A tryptophan on a helix of the target, flanked by glutamates and near a leucine, an isoleucine and a methionine, marks the site considered here. The target is a eukaryotic adenylate kinase isoenzyme 6 homolog, and the binder is a helical minibinder of 64 residues. No laboratory measurement is involved: every structure and every effect is a computed prediction.

Target sequence: MGNEERELPNIIICGTPGTGKTTLAEQVAETTELENICIGDVVKENHLHFGFDEKWKTYDVDEDKVLDYLEPKLLKGGCIIDWHTCGLFSEELIDLVVVLRTDHSKLWERLESRGYSLEKIQENNEAEIMQICLEEARESFDPKIVVELPSESIEEMESNLSRITQWVTNWKKNH

Starting binder sequence: RERREEFLELYREFREQRDALSARGGDLRAFYDEFYALFDEVRRRGDDESFDAFYALLDRYRAQ

Structure prediction before any mutation:
Amino acid sequence: MGNEERELPNIIICGTPGTGKTTLAEQVAETTELENICIGDVVKENHLHFGFDEKWKTYDVDEDKVLDYLEPKLLKGGCIIDWHTCGLFSEELIDLVVVLRTDHSKLWERLESRGYSLEKIQENNEAEIMQICLEEARESFDPKIVVELPSESIEEMESNLSRITQWVTNWKKNH
Amino acid sequence: RERREEFLELYREFREQRDALSARGGDLRAFYDEFYALFDEVRRRGDDESFDAFYALLDRYRAQ
Repeated sequence: MGNEERELPNIIICGTPGTGKTTLAEQVAETTELENICIGDVVKENHLHFGFDEKWKTYDVDEDKVLDYLEPKLLKGGCIIDWHTCGLFSEELIDLVVVLRTDHSKLWERLESRGYSLEKIQENNEAEIMQICLEEARESFDPKIVVELPSESIEEMESNLSRITQWVTNWKKNH
Repeated sequence: RERREEFLELYREFREQRDALSARGGDLRAFYDEFYALFDEVRRRGDDESFDAFYALLDRYRAQ
């Protein structure tokens, strides 16, 4: 129904903060016709939240409003969703879920360089060790559309970009 | 998971030792390096041996 009518796919690129999801999403948008949608920016810019949490330096996301905002775009197709979680979105609207993985020691270093508090580094490092993003993807979507990709080096980032770009090309051939 | 409640208890105890180590100025990165493989084994196998190995390391930190 929905998937067969779209000319362009919808992709989620997710992962623990610090795994490089935003950089990859931007690069995929540069090499394809897809629109990069950074959920963090959308929430802030469109007031899709209940306020800012000063302790964690994040917005309290209004998930119903996020879904209402995104649904017309997802029905049209051609979206790259950049977010640290994927369970919000309906399976029928999503064609590929990419979960980026980064070794916990490298992730710690990256989060330190961002200036995160020790507490925020601890929480994100543990989330990656516990594979929270990957487990959510596997619980929410058909395993056939969930792809786990390493994101620990520039070479891996370049490979990931190439694989996703080729996937988009192949997807378009079948539609 | 079949052993979800047991895993949540294990995770709570892990966080207690993390906090205790931090409070005494310990090396958190070494702490995570030691437990990383054990978390992976518990997730992959979920058997008595993997849980026992995890708790054995927790007990070592509790003795500090």

Below, residues numbered above 100 belong to the target, and all others, including every mutated residue, belong to the binder. Each variant is built on the running best and compared with it, beginning with the starting design.

The first variant combines p.Phe7Trp, p.Arg29Lys and p.Arg43Val, and is predicted to destabilize the complex. In the starting design, Phe7 of helix 1 rests on Met130. In helix 2, Arg29 lies against Trp108 and forms a salt bridge with Glu109, while Arg43 touches Gln131 and pairs with Glu135. The variant cannot be placed reliably on the target, so its contacts are unknown and no single mutation can be blamed.

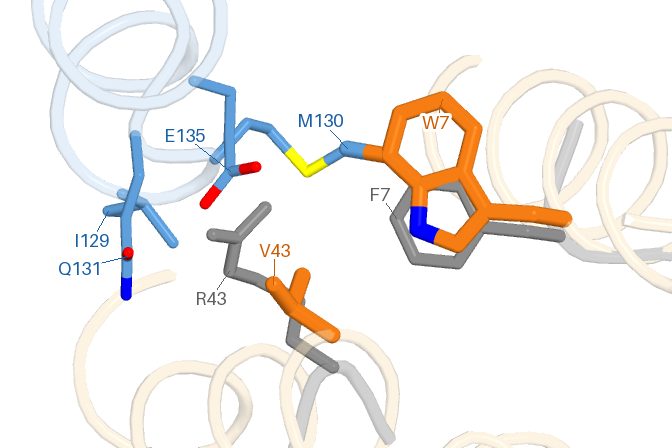
The p.Arg43Val and p.Phe7Trp sites near Ile129, Met130, Gln131 and Glu135, with old side chains in gray, new ones in orange and target residues in blue. These views use one predicted model apiece and draw its polar contacts as dashes; the text counts only contacts that most of the models share.

With p.Phe7His, p.Asp33His and p.Phe39Met, predicted affinity falls sharply. Phe7 and Phe39 together cover Met130, Phe39 also reaches Ile129, and Asp33 hydrogen bonds to His104 and Ser105. No dependable binding mode emerges. Replacing both phenyl rings may weaken the nonpolar cover, although the change at position 33 could also contribute.

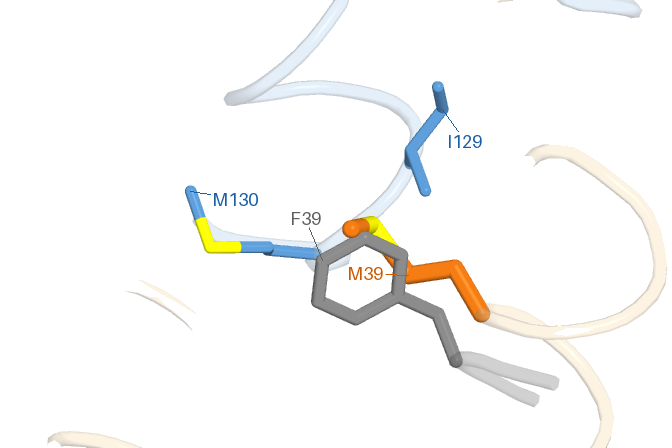
The p.Phe39Met site beside Ile129 and Met130.

The combination of p.Arg15His, p.Arg18Lys and p.Leu28Ile is expected to hurt badly. Both arginines, in helix 1, form salt bridges with Glu123, and Arg18 also engages Glu126. Leu28, in helix 2, sits on Leu118. The new arrangement is uncertain, but histidine, being short and mostly neutral, is a plausible weak point opposite these glutamates.

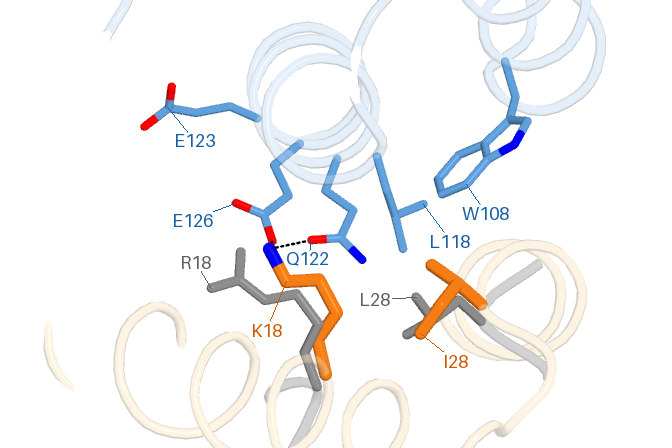
The p.Arg18Lys and p.Leu28Ile sites with Leu118, Glu123 and Glu126.

A single mutation, p.Arg29Tyr, decreases predicted affinity. Tyrosine could in principle stack on Trp108, but it has no positive charge to offer Glu109. With no reliable model of the bound variant, the lost salt bridge is a likely cause only.

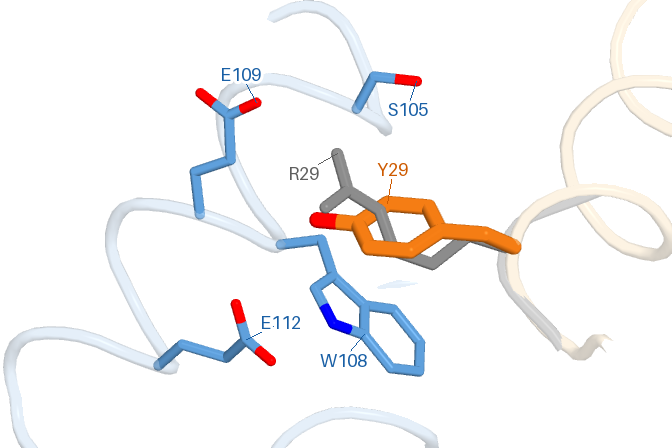
The p.Arg29Tyr variant laid onto the earlier design's pose, near Trp108, Glu109 and Glu112.

The mutation p.Arg15Tyr is predicted to destabilize the complex strongly. It removes the charge that pairs with Glu123, and the binder no longer settles convincingly on the target. This acidic patch appears to favor a long cationic side chain over an aromatic one.

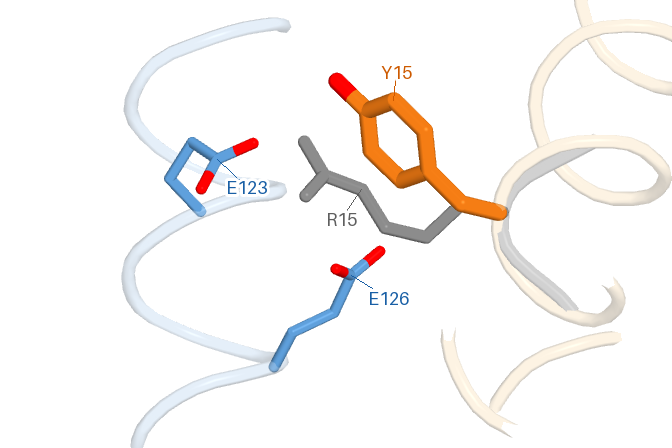
The p.Arg15Tyr variant laid onto the earlier design's pose, near Glu123 and Glu126.

Together, p.Phe7Glu, p.Arg15Lys and p.Tyr36Arg are predicted to be damaging. Charged groups replace the ring that meets Met130 and the helix 2 ring that lies on His104 and Ile129, while position 15 keeps its charge with a shorter reach. The bound geometry is unresolved, though burying charges against nonpolar residues is generally costly.

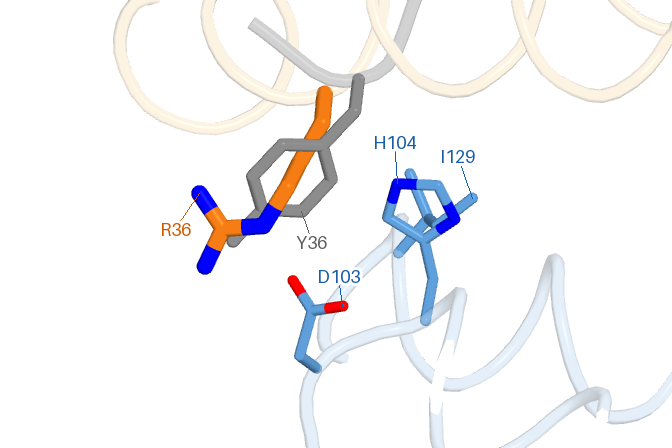
The p.Tyr36Arg site with Asp103, His104 and Ile129.

Predicted affinity falls with p.Phe7Val alone, and the binder's placement becomes uncertain. Valine is nonpolar but short and branched, and may fail to reach Met130 as the phenyl ring does.

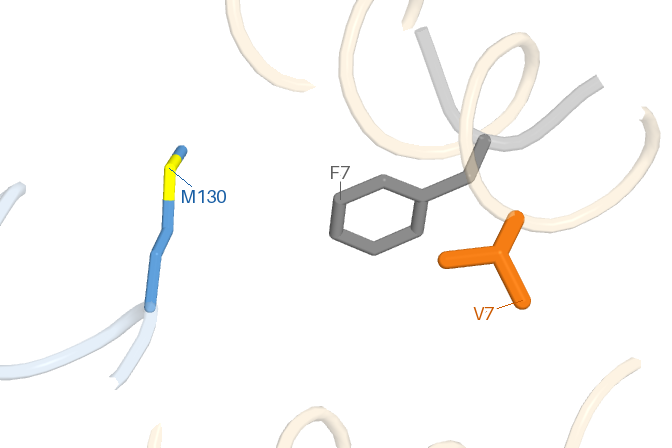
The p.Phe7Val site facing Met130.

At the same position, p.Phe7Met is also expected to hurt, again without a trustworthy bound structure. Methionine is longer than valine, so length and nonpolar character seem insufficient. The flat, rigid ring may be what suits Met130, since aromatic rings often pack well against methionine sulfur.

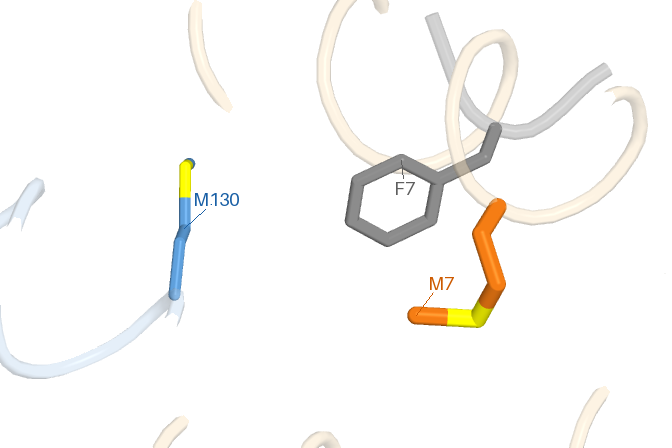
The p.Phe7Met site facing Met130.

Pairing p.Leu28Ile with p.Asp33Lys decreases predicted affinity. The first mutation reshapes the side chain on Leu118, and the second reverses the charge next to His104 and Ser105. The variant has no well-defined position on the target, and the two effects cannot be separated.

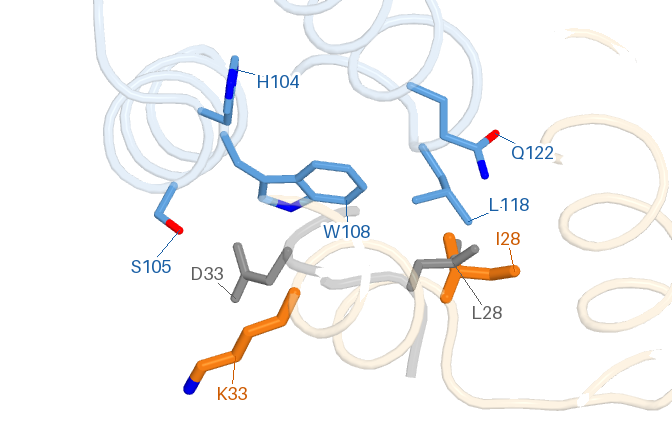
The p.Leu28Ile and p.Asp33Lys sites with His104, Ser105, Trp108 and Leu118.

The variant carrying p.Arg18Val and p.Arg29Ala is predicted to be severely damaging. These short, neutral side chains cannot form the salt bridges to Glu123, Glu126 and Glu109, and alanine offers little surface to Trp108. Those losses probably underlie the result, although the new contacts cannot be established.

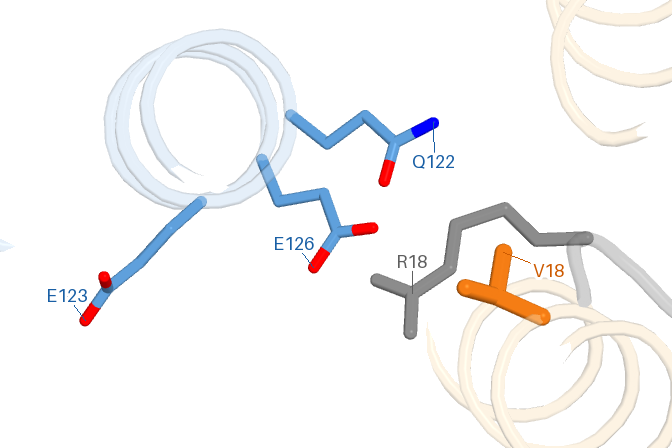
The p.Arg18Val site near Gln122, Glu123 and Glu126.

On its own, p.Tyr32Phe is predicted to destabilize the complex. Tyr32, in helix 2, lies among Trp108, Glu126 and Ile129 and hydrogen bonds to Glu126. Phenylalanine lacks the hydroxyl, and no reliable placement is found, suggesting that the bond matters in this background. The starting design is still the running best.

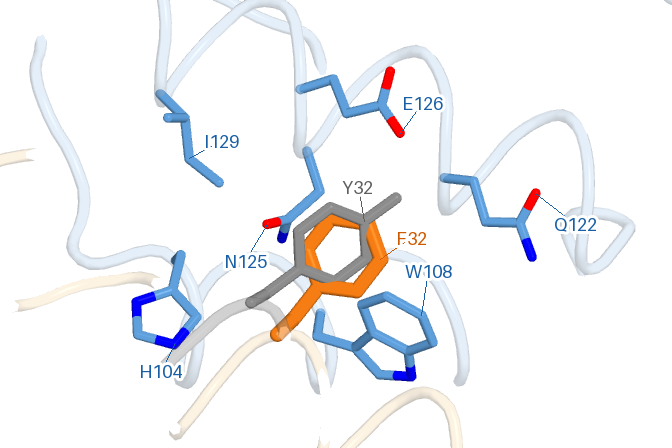
The p.Tyr32Phe site with Trp108, Gln122, Glu126 and Ile129.

Predicted affinity rises with p.Leu28Met and p.Tyr36Phe, and this variant becomes the running best. Met28 takes over the contact with Leu118, and Phe36 remains on His104 and Ile129, while Phe39 loses touch with Met130. These contacts do not explain the gain. Tyr36 had no hydrogen bond to the target, so shedding its hydroxyl may ease burial, but the pair of mutations leaves the credit unassigned.

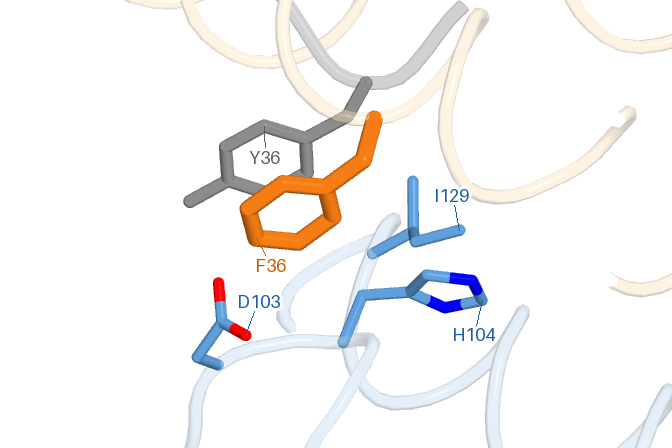
The p.Tyr36Phe site with Asp103, His104 and Ile129.

Adding p.Phe14Ile, p.Tyr32Asn and p.Phe39Tyr lowers predicted affinity steeply. In the running best, Phe14 of helix 1 leans on Glu126, Tyr32 spans Trp108, Gln122, Glu126 and Ile129, and Phe39 meets Ile129. The variant's binding mode is unclear. Losing the central ring to a small polar asparagine is a reasonable suspect, though any of the changes may be involved.

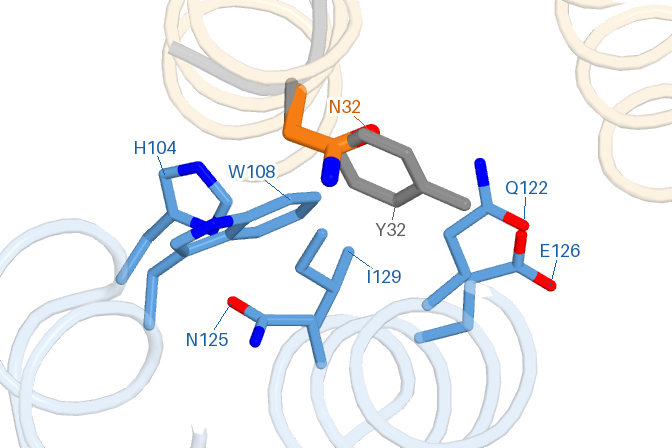
The p.Tyr32Asn variant laid onto the earlier design's pose, near Trp108, Gln122, Glu126 and Ile129.

Taken singly, p.Arg18Lys is expected to hurt. Lysine preserves the salt bridges to Glu123 and Glu126 but no longer packs against Glu126, and Arg43 loses its pairing with Glu135. In this background, arginine's broad guanidinium group may supply a fit that charge alone does not.

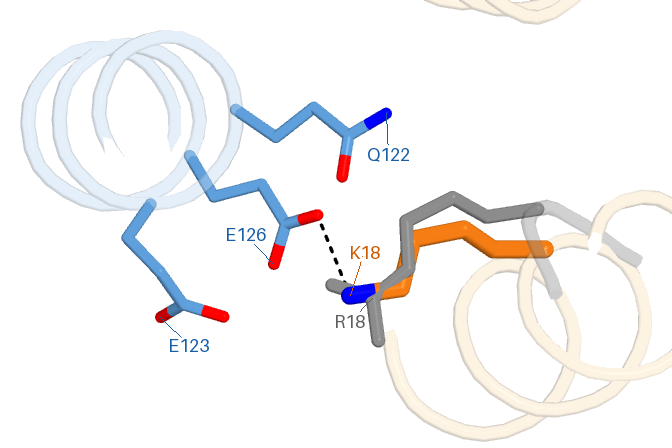
The p.Arg18Lys site with Gln122, Glu123 and Glu126.

With p.Asp33Met, predicted affinity increases greatly, and the mutation is carried into the running best. Aspartate's hydrogen bonds to His104 and Ser105 give way to methionine lying against Ser105 and Trp108. Nearby, Arg29 gains a salt bridge to Glu112, Tyr32 a hydrogen bond to Gln122, and Phe36 a contact with Ser105, although the Arg43 bridge to Glu135 is lost. A flexible nonpolar chain probably suits the indole of Trp108 better than a carboxylate, which is costly to strip of water.

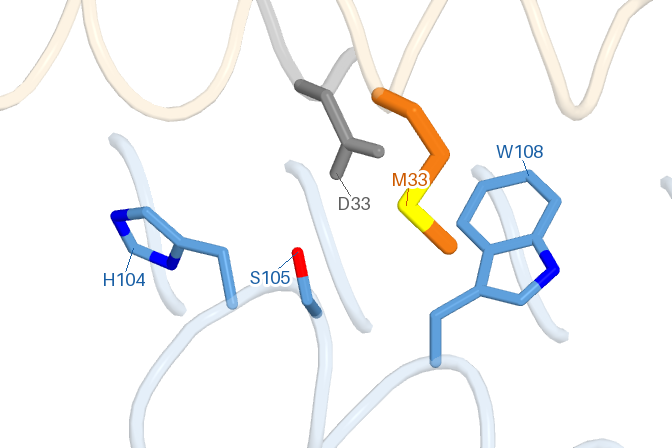
The p.Asp33Met site with His104, Ser105 and Trp108.

The reversion p.Phe36Tyr is predicted to be highly damaging. Phe36 now nestles among His104, Ser105, Trp108, Asn125 and Ile129, whereas tyrosine retains only His104 and Ile129. Asp40 also gives up a hydrogen bond to His104, while moving away from the like-charged Asp103. The pocket seems to accommodate the extra hydroxyl poorly.

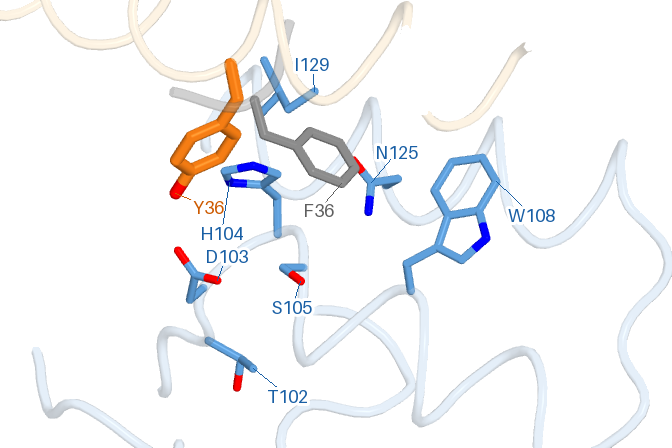
The p.Phe36Tyr site with His104, Ser105, Trp108, Asn125 and Ile129.

Introduced together, p.Tyr11Phe, p.Arg18Lys and p.Tyr32Phe are predicted to stabilize the complex, and all three enter the running best. Phe11, in helix 1, gives up a hydrogen bond to Glu126 but stays against Glu126 and Met130 and adds Ile129. Phe32 loses its hydrogen bonds to Gln122 and Glu126, keeps its packing and adds Asn125. Lys18 both pairs with Glu126 and lies against it. Elsewhere, Met28 reaches Gln122 and Asp40 loses its bond to His104.

Closer nonpolar packing may outweigh the lost hydrogen bonds. Both p.Arg18Lys and p.Tyr32Phe are unfavorable alone in earlier backgrounds, so either their effects depend on their neighbors or p.Tyr11Phe compensates for them.

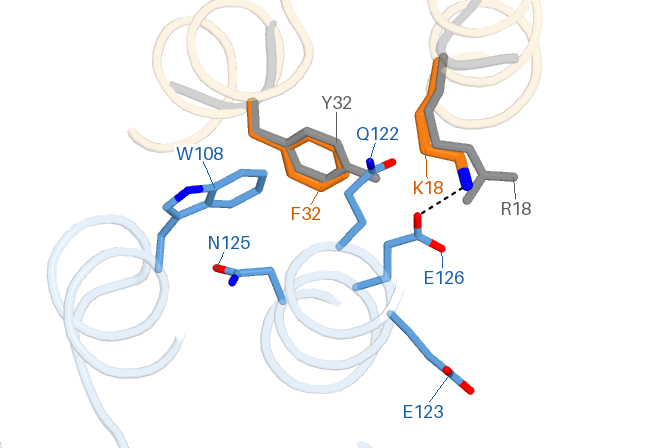
The p.Tyr32Phe and p.Arg18Lys sites with Trp108, Gln122, Asn125 and Glu126.

In this new background, p.Phe36Tyr again makes predicted affinity fall sharply. Tyrosine now hydrogen bonds to Asn125, and Phe32 gains a contact with Ile129. However, residue 36 loses Ser105 and Trp108, and Arg29 no longer lies against Glu112. A new hydrogen bond apparently cannot repay the poorer seating of the ring.

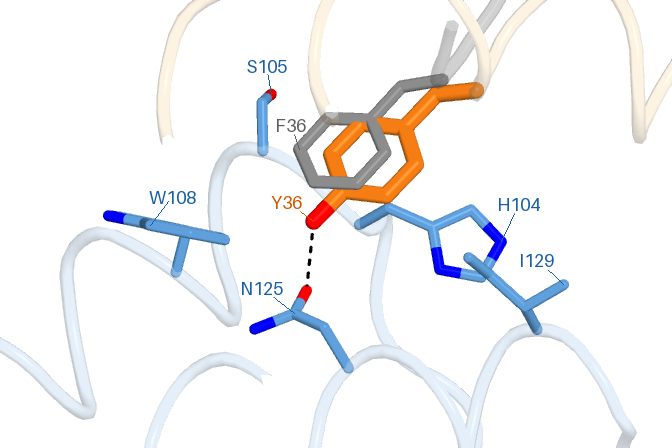
The p.Phe36Tyr site with His104, Ser105, Trp108, Asn125 and Ile129.

The set p.Leu8Arg, p.Arg43Glu and p.Arg62Lys is predicted to be tolerated, with essentially no change, and is not carried forward. Position 8, in helix 1, only grazes the target before and after, and position 62, in helix 3, makes no lasting contact. Arg43 hydrogen bonds to the backbone of Ile129 and rests on Gln131, whereas glutamate merely brushes Arg101, His104 and Gln131. Phe32 loses Asn125 and Phe36 loses Ile129. The mutated positions appear peripheral, although opposing effects could cancel.

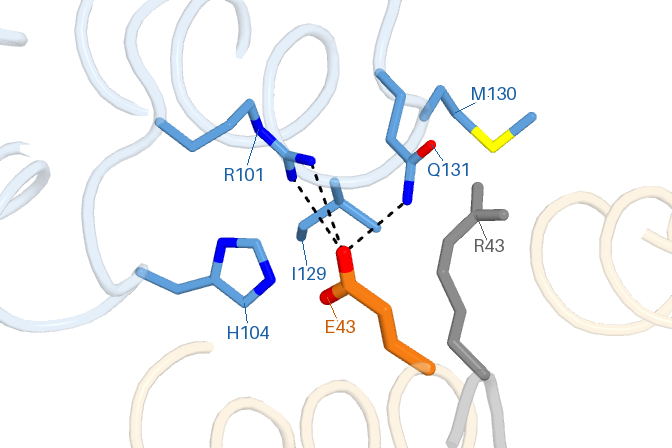
The p.Arg43Glu site with Arg101, His104, Ile129 and Gln131.

The overall best design carries p.Tyr11Phe, p.Arg18Lys, p.Leu28Met, p.Tyr32Phe, p.Asp33Met and p.Tyr36Phe. Its interface is modelled with confidence, and its predicted affinity is far above that of the starting design.

Final binder sequence: RERREEFLELFREFREQKDALSARGGDMRAFFMEFFALFDEVRRRGDDESFDAFYALLDRYRAQ

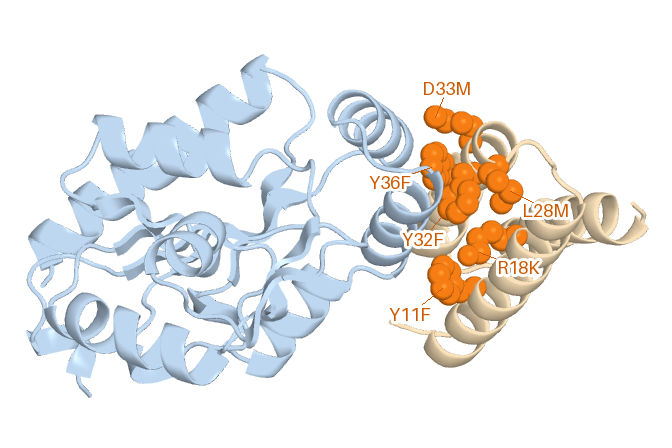
The whole final complex, with the target in pale blue, the binder in pale orange and side chains that differ from the start as orange spheres.

The predictions favor a nonpolar center with positive charge around it. On helix 2, the clearest preferences are methionine at position 33, against Ser105 and Trp108, and phenylalanine at position 36, in the pocket bounded by His104, Trp108, Asn125 and Ile129. An aromatic ring at position 32 also meets Trp108, with the choice between phenylalanine and tyrosine apparently depending on context. Met28 covers Leu118, and Phe7, Phe11 and Phe39 cover Met130 and Ile129, although of these only position 7 is tested alone. The target's glutamates are matched by long cationic side chains: Arg29 for Glu109 and Glu112, and Arg15 with a lysine or arginine at position 18 for Glu126.

The predictions disfavor a hydroxyl at position 36, a carboxylate at position 33, valine or methionine in place of Phe7, and tyrosine in place of Arg15 or Arg29. Positions 8, 43 and 62 appear more permissive. At the center of this site, well-seated nonpolar side chains are often expected to be worth more than the hydrogen bonds they replace.